Biochemist: The target is phosphoribosylpyrophosphate synthetase from Flavobacteriaceae.

Target sequence: MDHNYAKSERKNIEKYQDKGYKSNYNVKDDSLLDVATKKKYKPEEVTVVKEYRYEGMSNPSDMSILYIIETADNNKGTALIGYGPSGDINAAEFFKAIPKENYKS

Starting minibinder: SLSDEELDEILAEVERNYRKYKDRDPAFVEFYEKFRSLRRLIRAADDDSDDGRKYRRKFRKLYVQYEMFLDWFEEKLRRQ

Modelled complex:
Amino acid sequence: MDHNYAKSERKNIEKYQDKGYKSNYNVKDDSLLDVATKKKYKPEEVTVVKEYRYEGMSNPSDMSILYIIETADNNKGTALIGYGPSGDINAAEFFKAIPKENYKS
Amino acid sequence: SLSDEELDEILAEVERNYRKYKDRDPAFVEFYEKFRSLRRLIRAADDDSDDGRKYRRKFRKLYVQYEMFLDWFEEKLRRQ
């Protein structure tokens, strides 16, 4: 299983997996990618249901956000995105491009 | 795309934060090094070249990422 997550991050991922949010997403270029199915979604197809902000205790540059996501095709899952210097250069711009009305807060 | 003036304004901001916070969080060193490297590549490339446009695009994307990090870092400072 996933030893790369902090305890609180893993707890929330598992909580939402139990609620049916089973997909894992990443950002690739200008799209959100479902890692398992390889389906790609544009920002307007993505709904952010909730955000959880985390910091790595032993490495401050490990700032991350866990996004709880639903897509227009009724798929749902999570994306854990790091925004420190080692983060994917495309990720911040992708999530900024999601329409504000698609953020349910 | 970002103008040379805008690139230099961003780099100056990043450098100021690096000088201020490098001993607080090593991310400021890493970000500053990445921005400087991209600025050098932009200077070396012809403005109308594919490489020049690509590096300016990367610089802009890095700045969006940096803004997310900086917002988080400043929130952390307010809690002290």

Structural biologist: All structures and binding changes here are computational predictions, and none is confirmed by measurement.

Biochemist: The first variant combines E67Q and W72N in the binder's third helix. What happens?

Structural biologist: Glu67 only grazes the target's Lys96, while Trp72 lies against its Arg53, Glu55 and Met63. Predicted affinity decreases, so the starting design remains the baseline. Gln67 has no lasting contact, and Asn72 reaches only Met63. Losing the broad indole surface is a plausible cause, though the two effects can't be separated.

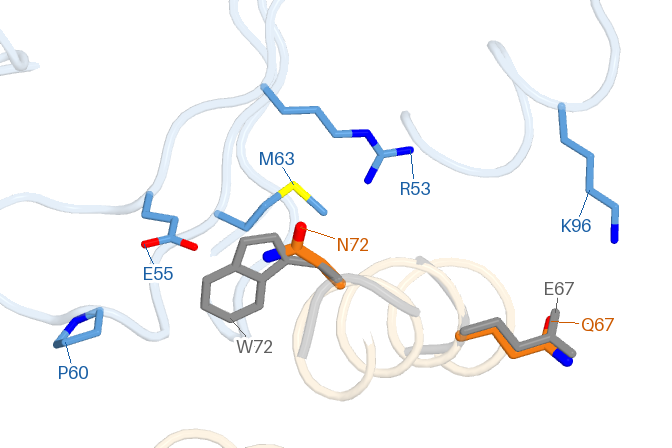
W72N and E67Q near target Arg53, Glu55, Met63 and Lys96, with old side chains in gray, new ones in orange and target residues in blue. Throughout, dashed lines are the polar contacts of just the one model drawn; the text follows the consensus of the predictions, so the two can differ.

Biochemist: What about F31I, in the second helix?

Structural biologist: Phe31 rests on Gly84 and Pro85 in a target loop. The substitution is predicted to be severely damaging, and no reliable bound arrangement emerges. A flat ring probably covers this glycine-proline surface in a way that shorter, branched isoleucine cannot.

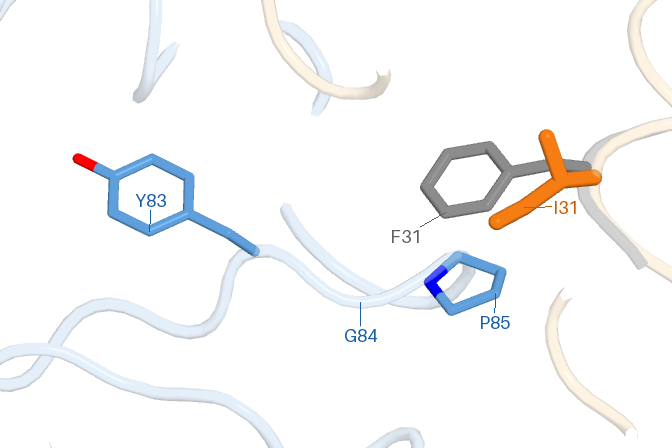
F31I laid onto the baseline's pose, beside target Tyr83, Gly84 and Pro85.

Biochemist: And if A27H accompanies F31I?

Structural biologist: Ala27, a turn before Phe31, sits against target Ser61 and Pro85. The pair is strongly disfavored by the calculation. Again the binder can't be placed with confidence. F31I alone does that, so all we learn about histidine is that it offers no rescue.

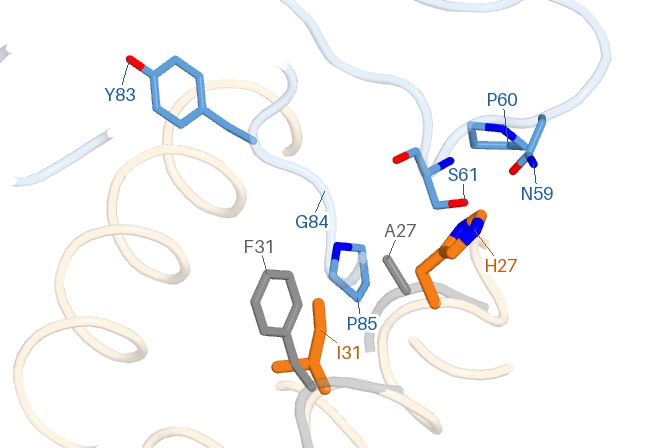
A27H and F31I laid onto the baseline's pose, near target Ser61, Gly84 and Pro85.

Biochemist: How does E30F with Q65N fare?

Structural biologist: Glu30, in the second helix, touches target Pro85, and Gln65, in the third, hydrogen-bonds to the backbone of target Gly84. Predicted affinity decreases sharply. The modelled complex is too uncertain to read contacts from, and either substitution, or both, could be responsible.

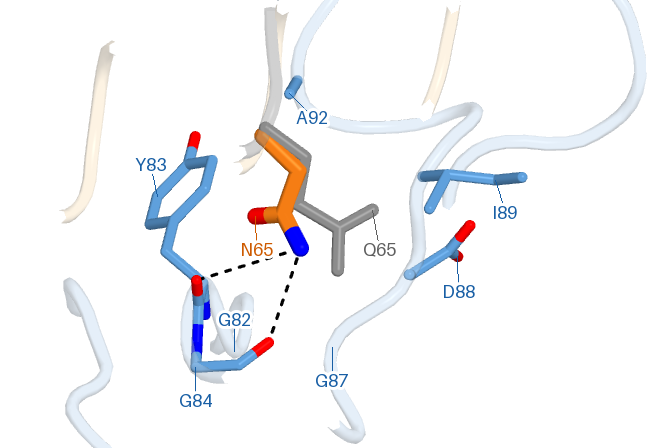
Q65N beside target Tyr83, Gly84, Gly87 and Ile89.

Biochemist: What does Q65H do on its own?

Structural biologist: It replaces that same glutamine bonded to target Gly84. Predicted affinity increases, and this becomes the baseline. His65 hydrogen-bonds to the backbone of target Tyr83 and Gly84, and nestles against Tyr83, Gly87 and Ile89. Imidazole seems to suit this loop by offering polar nitrogens and a flat packing face together.

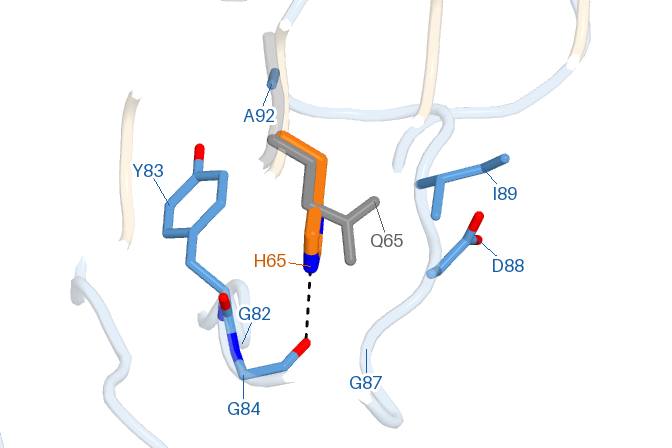
Q65H among target Tyr83, Gly84, Gly87 and Ile89.

Biochemist: And K61L, one turn earlier?

Structural biologist: Lys61 lies along target Ile89 and hydrogen-bonds to the adjacent Asn90. Leucine is predicted to destabilize the complex greatly, so lysine stays. There is no trustworthy geometry to inspect, but leucine's side chain cannot hydrogen-bond, which suggests this site needs lysine's polar tip as well as its hydrocarbon stem.

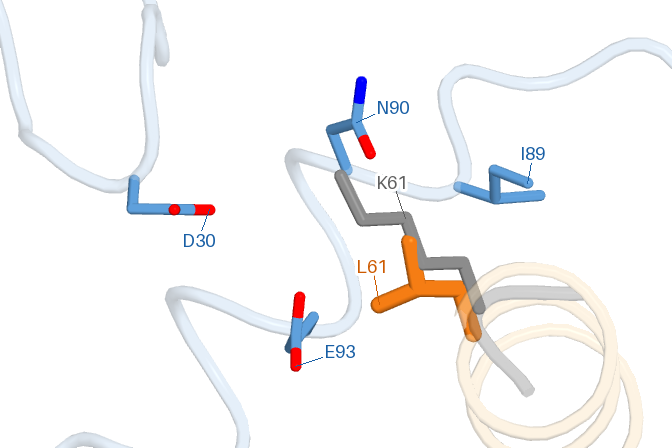
K61L near target Asp30, Ile89, Asn90 and Glu93.

Biochemist: What comes of D25N together with V64A?

Structural biologist: Asp25, in a binder loop, touches target Ser61, while Val64, in the third helix, meets Ala92 and Glu93 on a target helix. The pair is predicted to be advantageous, and both substitutions join the baseline. Asn25 adds a hydrogen bond to Ser61, and Ala64 now touches target Lys96. Binder Arg60, Leu62 and Met68 gain packing against target Glu93, Ile89 and Lys96, respectively. The new bond may help, or the smaller side chain may let the helix settle; neither is isolated.

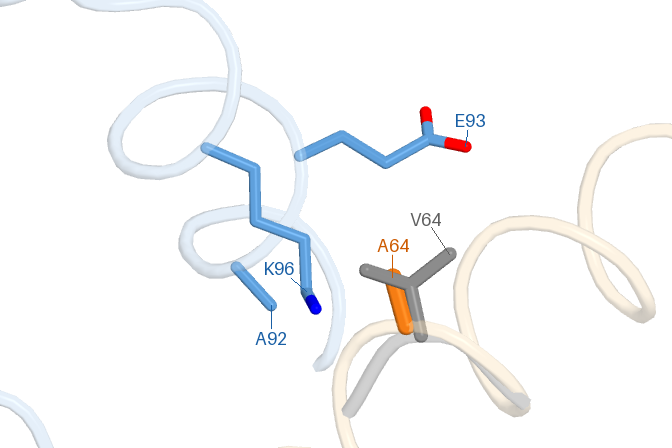
V64A facing target Ala92, Glu93 and Lys96.

Biochemist: In that setting, what does H65Q do?

Structural biologist: It removes the ring that engages target Tyr83, Gly84, Gly87 and Ile89. The reversal is disfavored by the calculation, so histidine stays. Gln65 keeps the Gly84 bond and some packing, but lacks the Tyr83 backbone bond and the Ile89 contact, and binder Leu62 also loses Ile89. Histidine apparently fits the loop more completely.

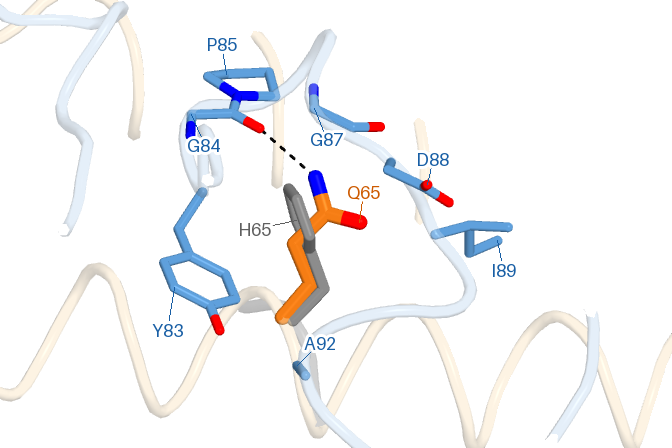
H65Q beside target Tyr83, Gly84, Gly87 and Ile89.

Biochemist: How about W72M?

Structural biologist: In this baseline, Trp72 contacts target Glu55 and Met63. Methionine is predicted to stabilize the complex and is carried forward. It reaches target Arg53, Met63, Ser64, Ile65 and Tyr83, probably because a flexible nonpolar chain fits against these strands and loops better than a rigid indole. Elsewhere, binder Asn25 shifts its packing from target Ser61 to Pro60 and bonds to Pro60's backbone. The backbone of binder Ala27 bonds to Ser61, and binder Met68 leaves target Lys96.

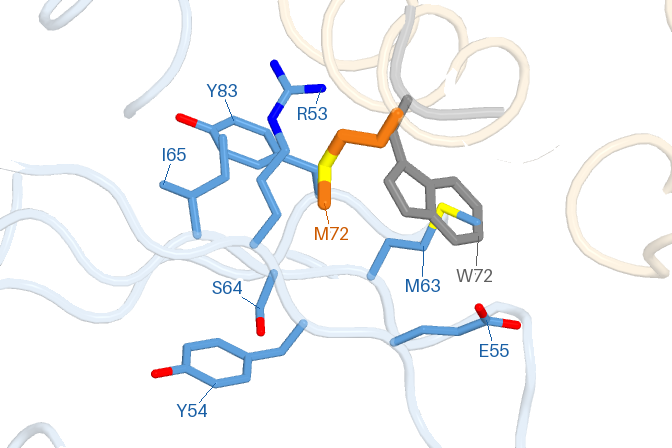
W72M near target Arg53, Glu55, Met63, Ser64, Ile65 and Tyr83.

Biochemist: What follows from E67S with M68I?

Structural biologist: Glu67 now forms a salt bridge with target Lys96, and its neighbor Met68 leans on target Tyr83. The pair is predicted to be tolerated, with little net change, and the baseline stands. Ser67 hardly reaches Lys96, whereas Ile68 contacts target Tyr83, Ala92 and Lys96. Added packing may offset the lost charge pair.

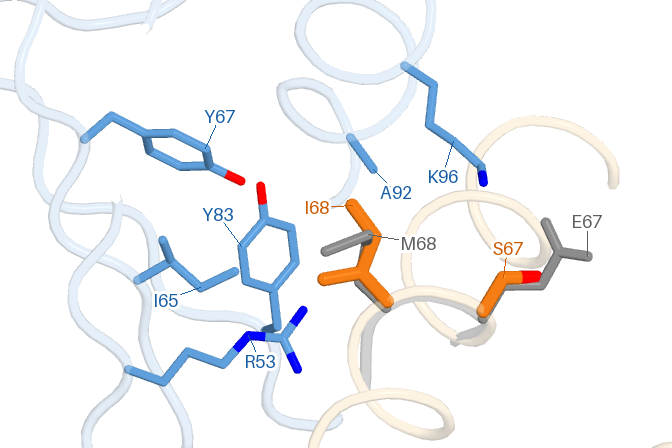
M68I and E67S near target Tyr83, Ala92 and Lys96.

Biochemist: And E75D, farther along that helix?

Structural biologist: Glu75 makes a salt bridge with target Arg53. Predicted affinity is essentially unchanged, so glutamate stays. The shorter aspartate only brushes Arg53, and binder Ala64 loses target Lys96. This bridge looks dispensable, perhaps because binder Asp71 also pairs with Arg53.

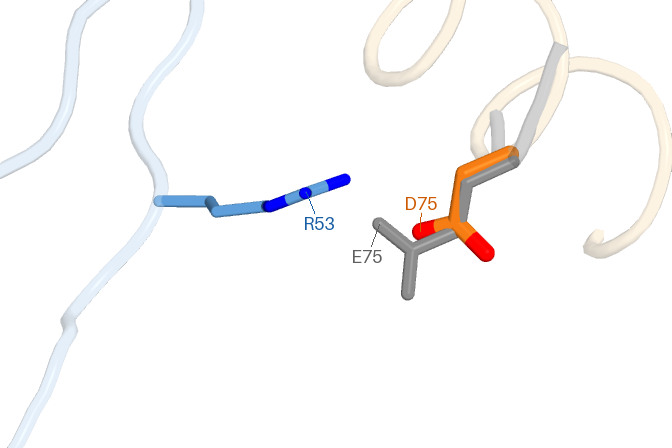
E75D beside target Arg53.

Biochemist: What is the effect of A64T?

Structural biologist: Ala64 touches target Lys96 in the baseline. Threonine is neither favored nor disfavored by the calculation and isn't kept. It contacts target Ala92 and Glu93, as valine does, while binder Asn25 and Ala27 lose their hydrogen bonds to target Ser61. The position seems to have room for more than a methyl group.

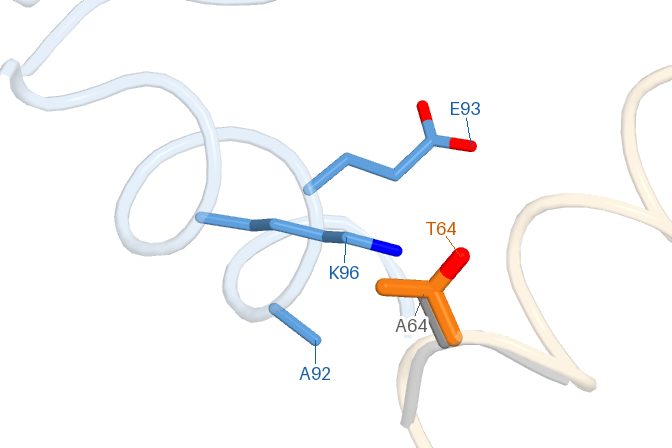
A64T facing target Ala92, Glu93 and Lys96.

Biochemist: How do L62M and F69Y behave together?

Structural biologist: Both sit in the third helix, Leu62 against target Ile89 and Phe69 against target Met63 and Tyr83. Predicted affinity stays about level, and the baseline holds. Met62 retains Ile89. Tyr69 adds packing with target Ser61 and Gly84 and a bond to Ser61's backbone, and binder Ala64 gains target Ala92. However, binder Asn25 and Ala27 lose their hydrogen bonds to the target's Pro60-Ser61 loop, so gains and losses may cancel.

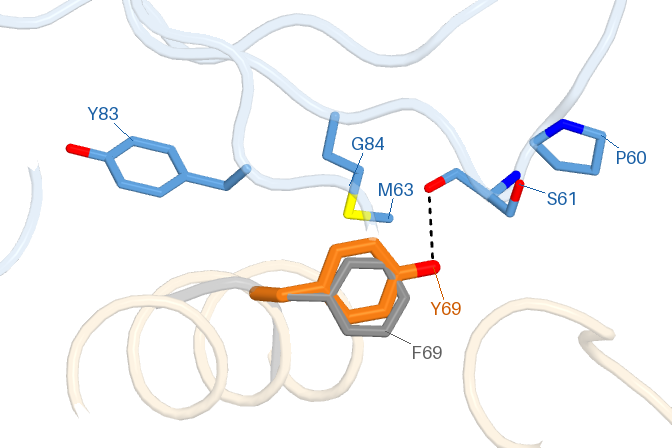
F69Y among target Pro60, Ser61, Met63, Tyr83 and Gly84.

Biochemist: What about H65L combined with M72L?

Structural biologist: His65 bonds to the backbone of target Tyr83 and Gly84, and Met72 covers the patch around target Met63. The combination is predicted to be damaging and is dropped. Leu65 touches target Tyr83, Gly87, Ile89 and Ala92 without those bonds, while Leu72 keeps methionine's partners except Ser64. Binder Lys61 loses a salt bridge to target Asp30, although it and Ala64 gain packing on the target helix. Lost polar interactions may be the cost, but the two substitutions can't be judged separately.

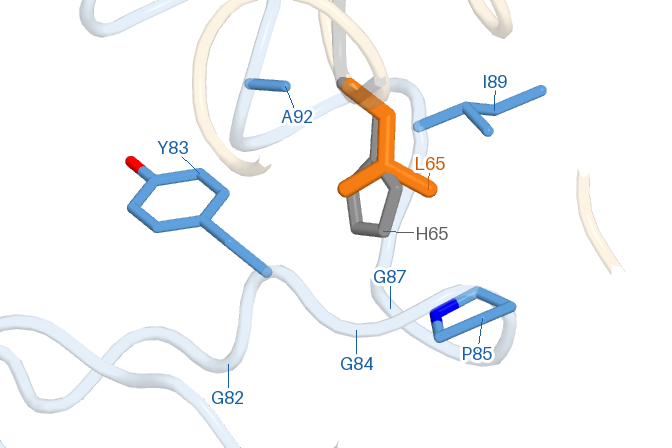
H65L beside target Tyr83, Gly84, Gly87, Ile89 and Ala92.

Biochemist: And H65N alone?

Structural biologist: Besides its backbone bonds, His65 presses against target Tyr83, Gly87 and Ile89. With asparagine, predicted affinity decreases, so the baseline is unchanged. Asn65 preserves the bonds but packs only against Tyr83. The binder also loses its hydrogen bonds to target Ser61 and its salt bridge to target Asp30. Hydrogen bonding alone appears insufficient to match histidine.

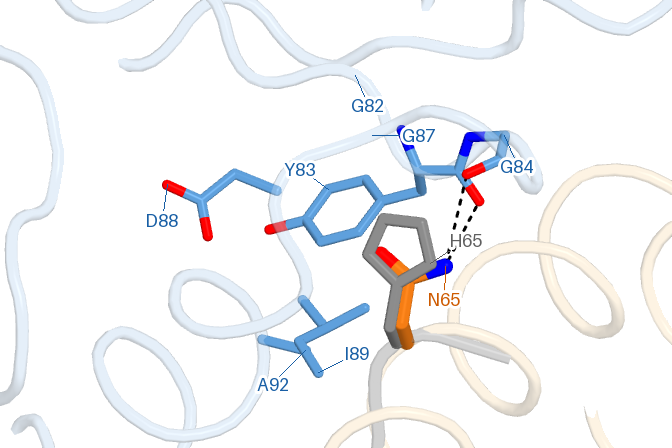
H65N beside target Tyr83, Gly84, Gly87 and Ile89.

Biochemist: What does E30V do?

Structural biologist: Binder Glu30 rests against target Pro85. Valine is predicted to be tolerated, without a clear gain, and isn't adopted. It keeps that contact, while binder Lys34 trades packing on Pro85 for a hydrogen bond to its backbone. The charge at position 30 seems unimportant.

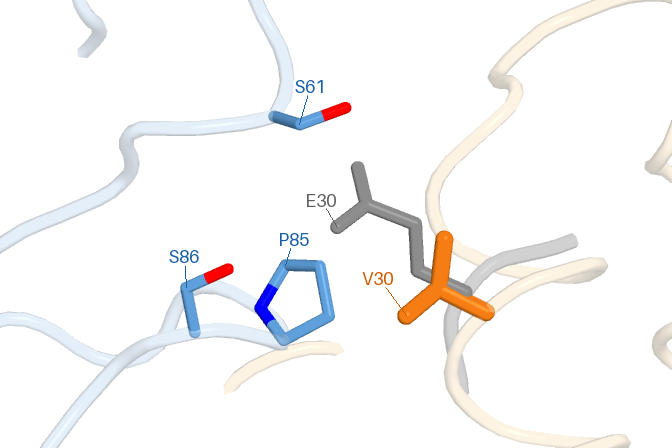
E30V near target Ser61, Pro85 and Ser86.

Biochemist: Which design comes out best overall?

Structural biologist: The one carrying D25N, V64A, Q65H and W72M. It is strongly favored by the calculation over the starting design, and its interface is modelled with confidence.

Final sequence: SLSDEELDEILAEVERNYRKYKDRNPAFVEFYEKFRSLRRLIRAADDDSDDGRKYRRKFRKLYAHYEMFLDMFEEKLRRQ

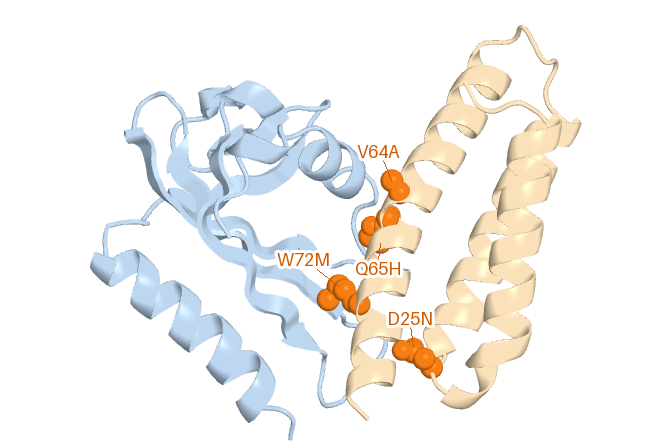
The whole final complex, with the target in pale blue, the binder in pale orange and side chains that differ from the start as orange spheres.

Biochemist: So what does this target want from a binder?

Structural biologist: The predictions favor a close fit around the target loop from Tyr83 to Asn90. On the binder, that means the aromatic Phe31 over the loop's glycine and proline, the long, polar-tipped Lys61, and His65, which combines backbone hydrogen bonds with packing. They also favor flexible, nonpolar methionine at binder position 72, against target Met63, Ile65 and Tyr83. Binder Asn25 and Ala64 are favored as a pair, with their separate contributions unknown.

Binder positions 30, 64 and 75 tolerate the single substitutions tried, as do the paired changes at 62 and 69 and at 67 and 68, so an individual salt bridge or extra contact need not shift predicted affinity.

The calculations argue most strongly against isoleucine at 31, leucine at 61, and E30F with Q65N. They also disfavor glutamine or asparagine in place of His65, and the pairs H65L with M72L and E67Q with W72N. At the central loop, the predictions favor keeping both shape fit and polar contacts over trading one for the other.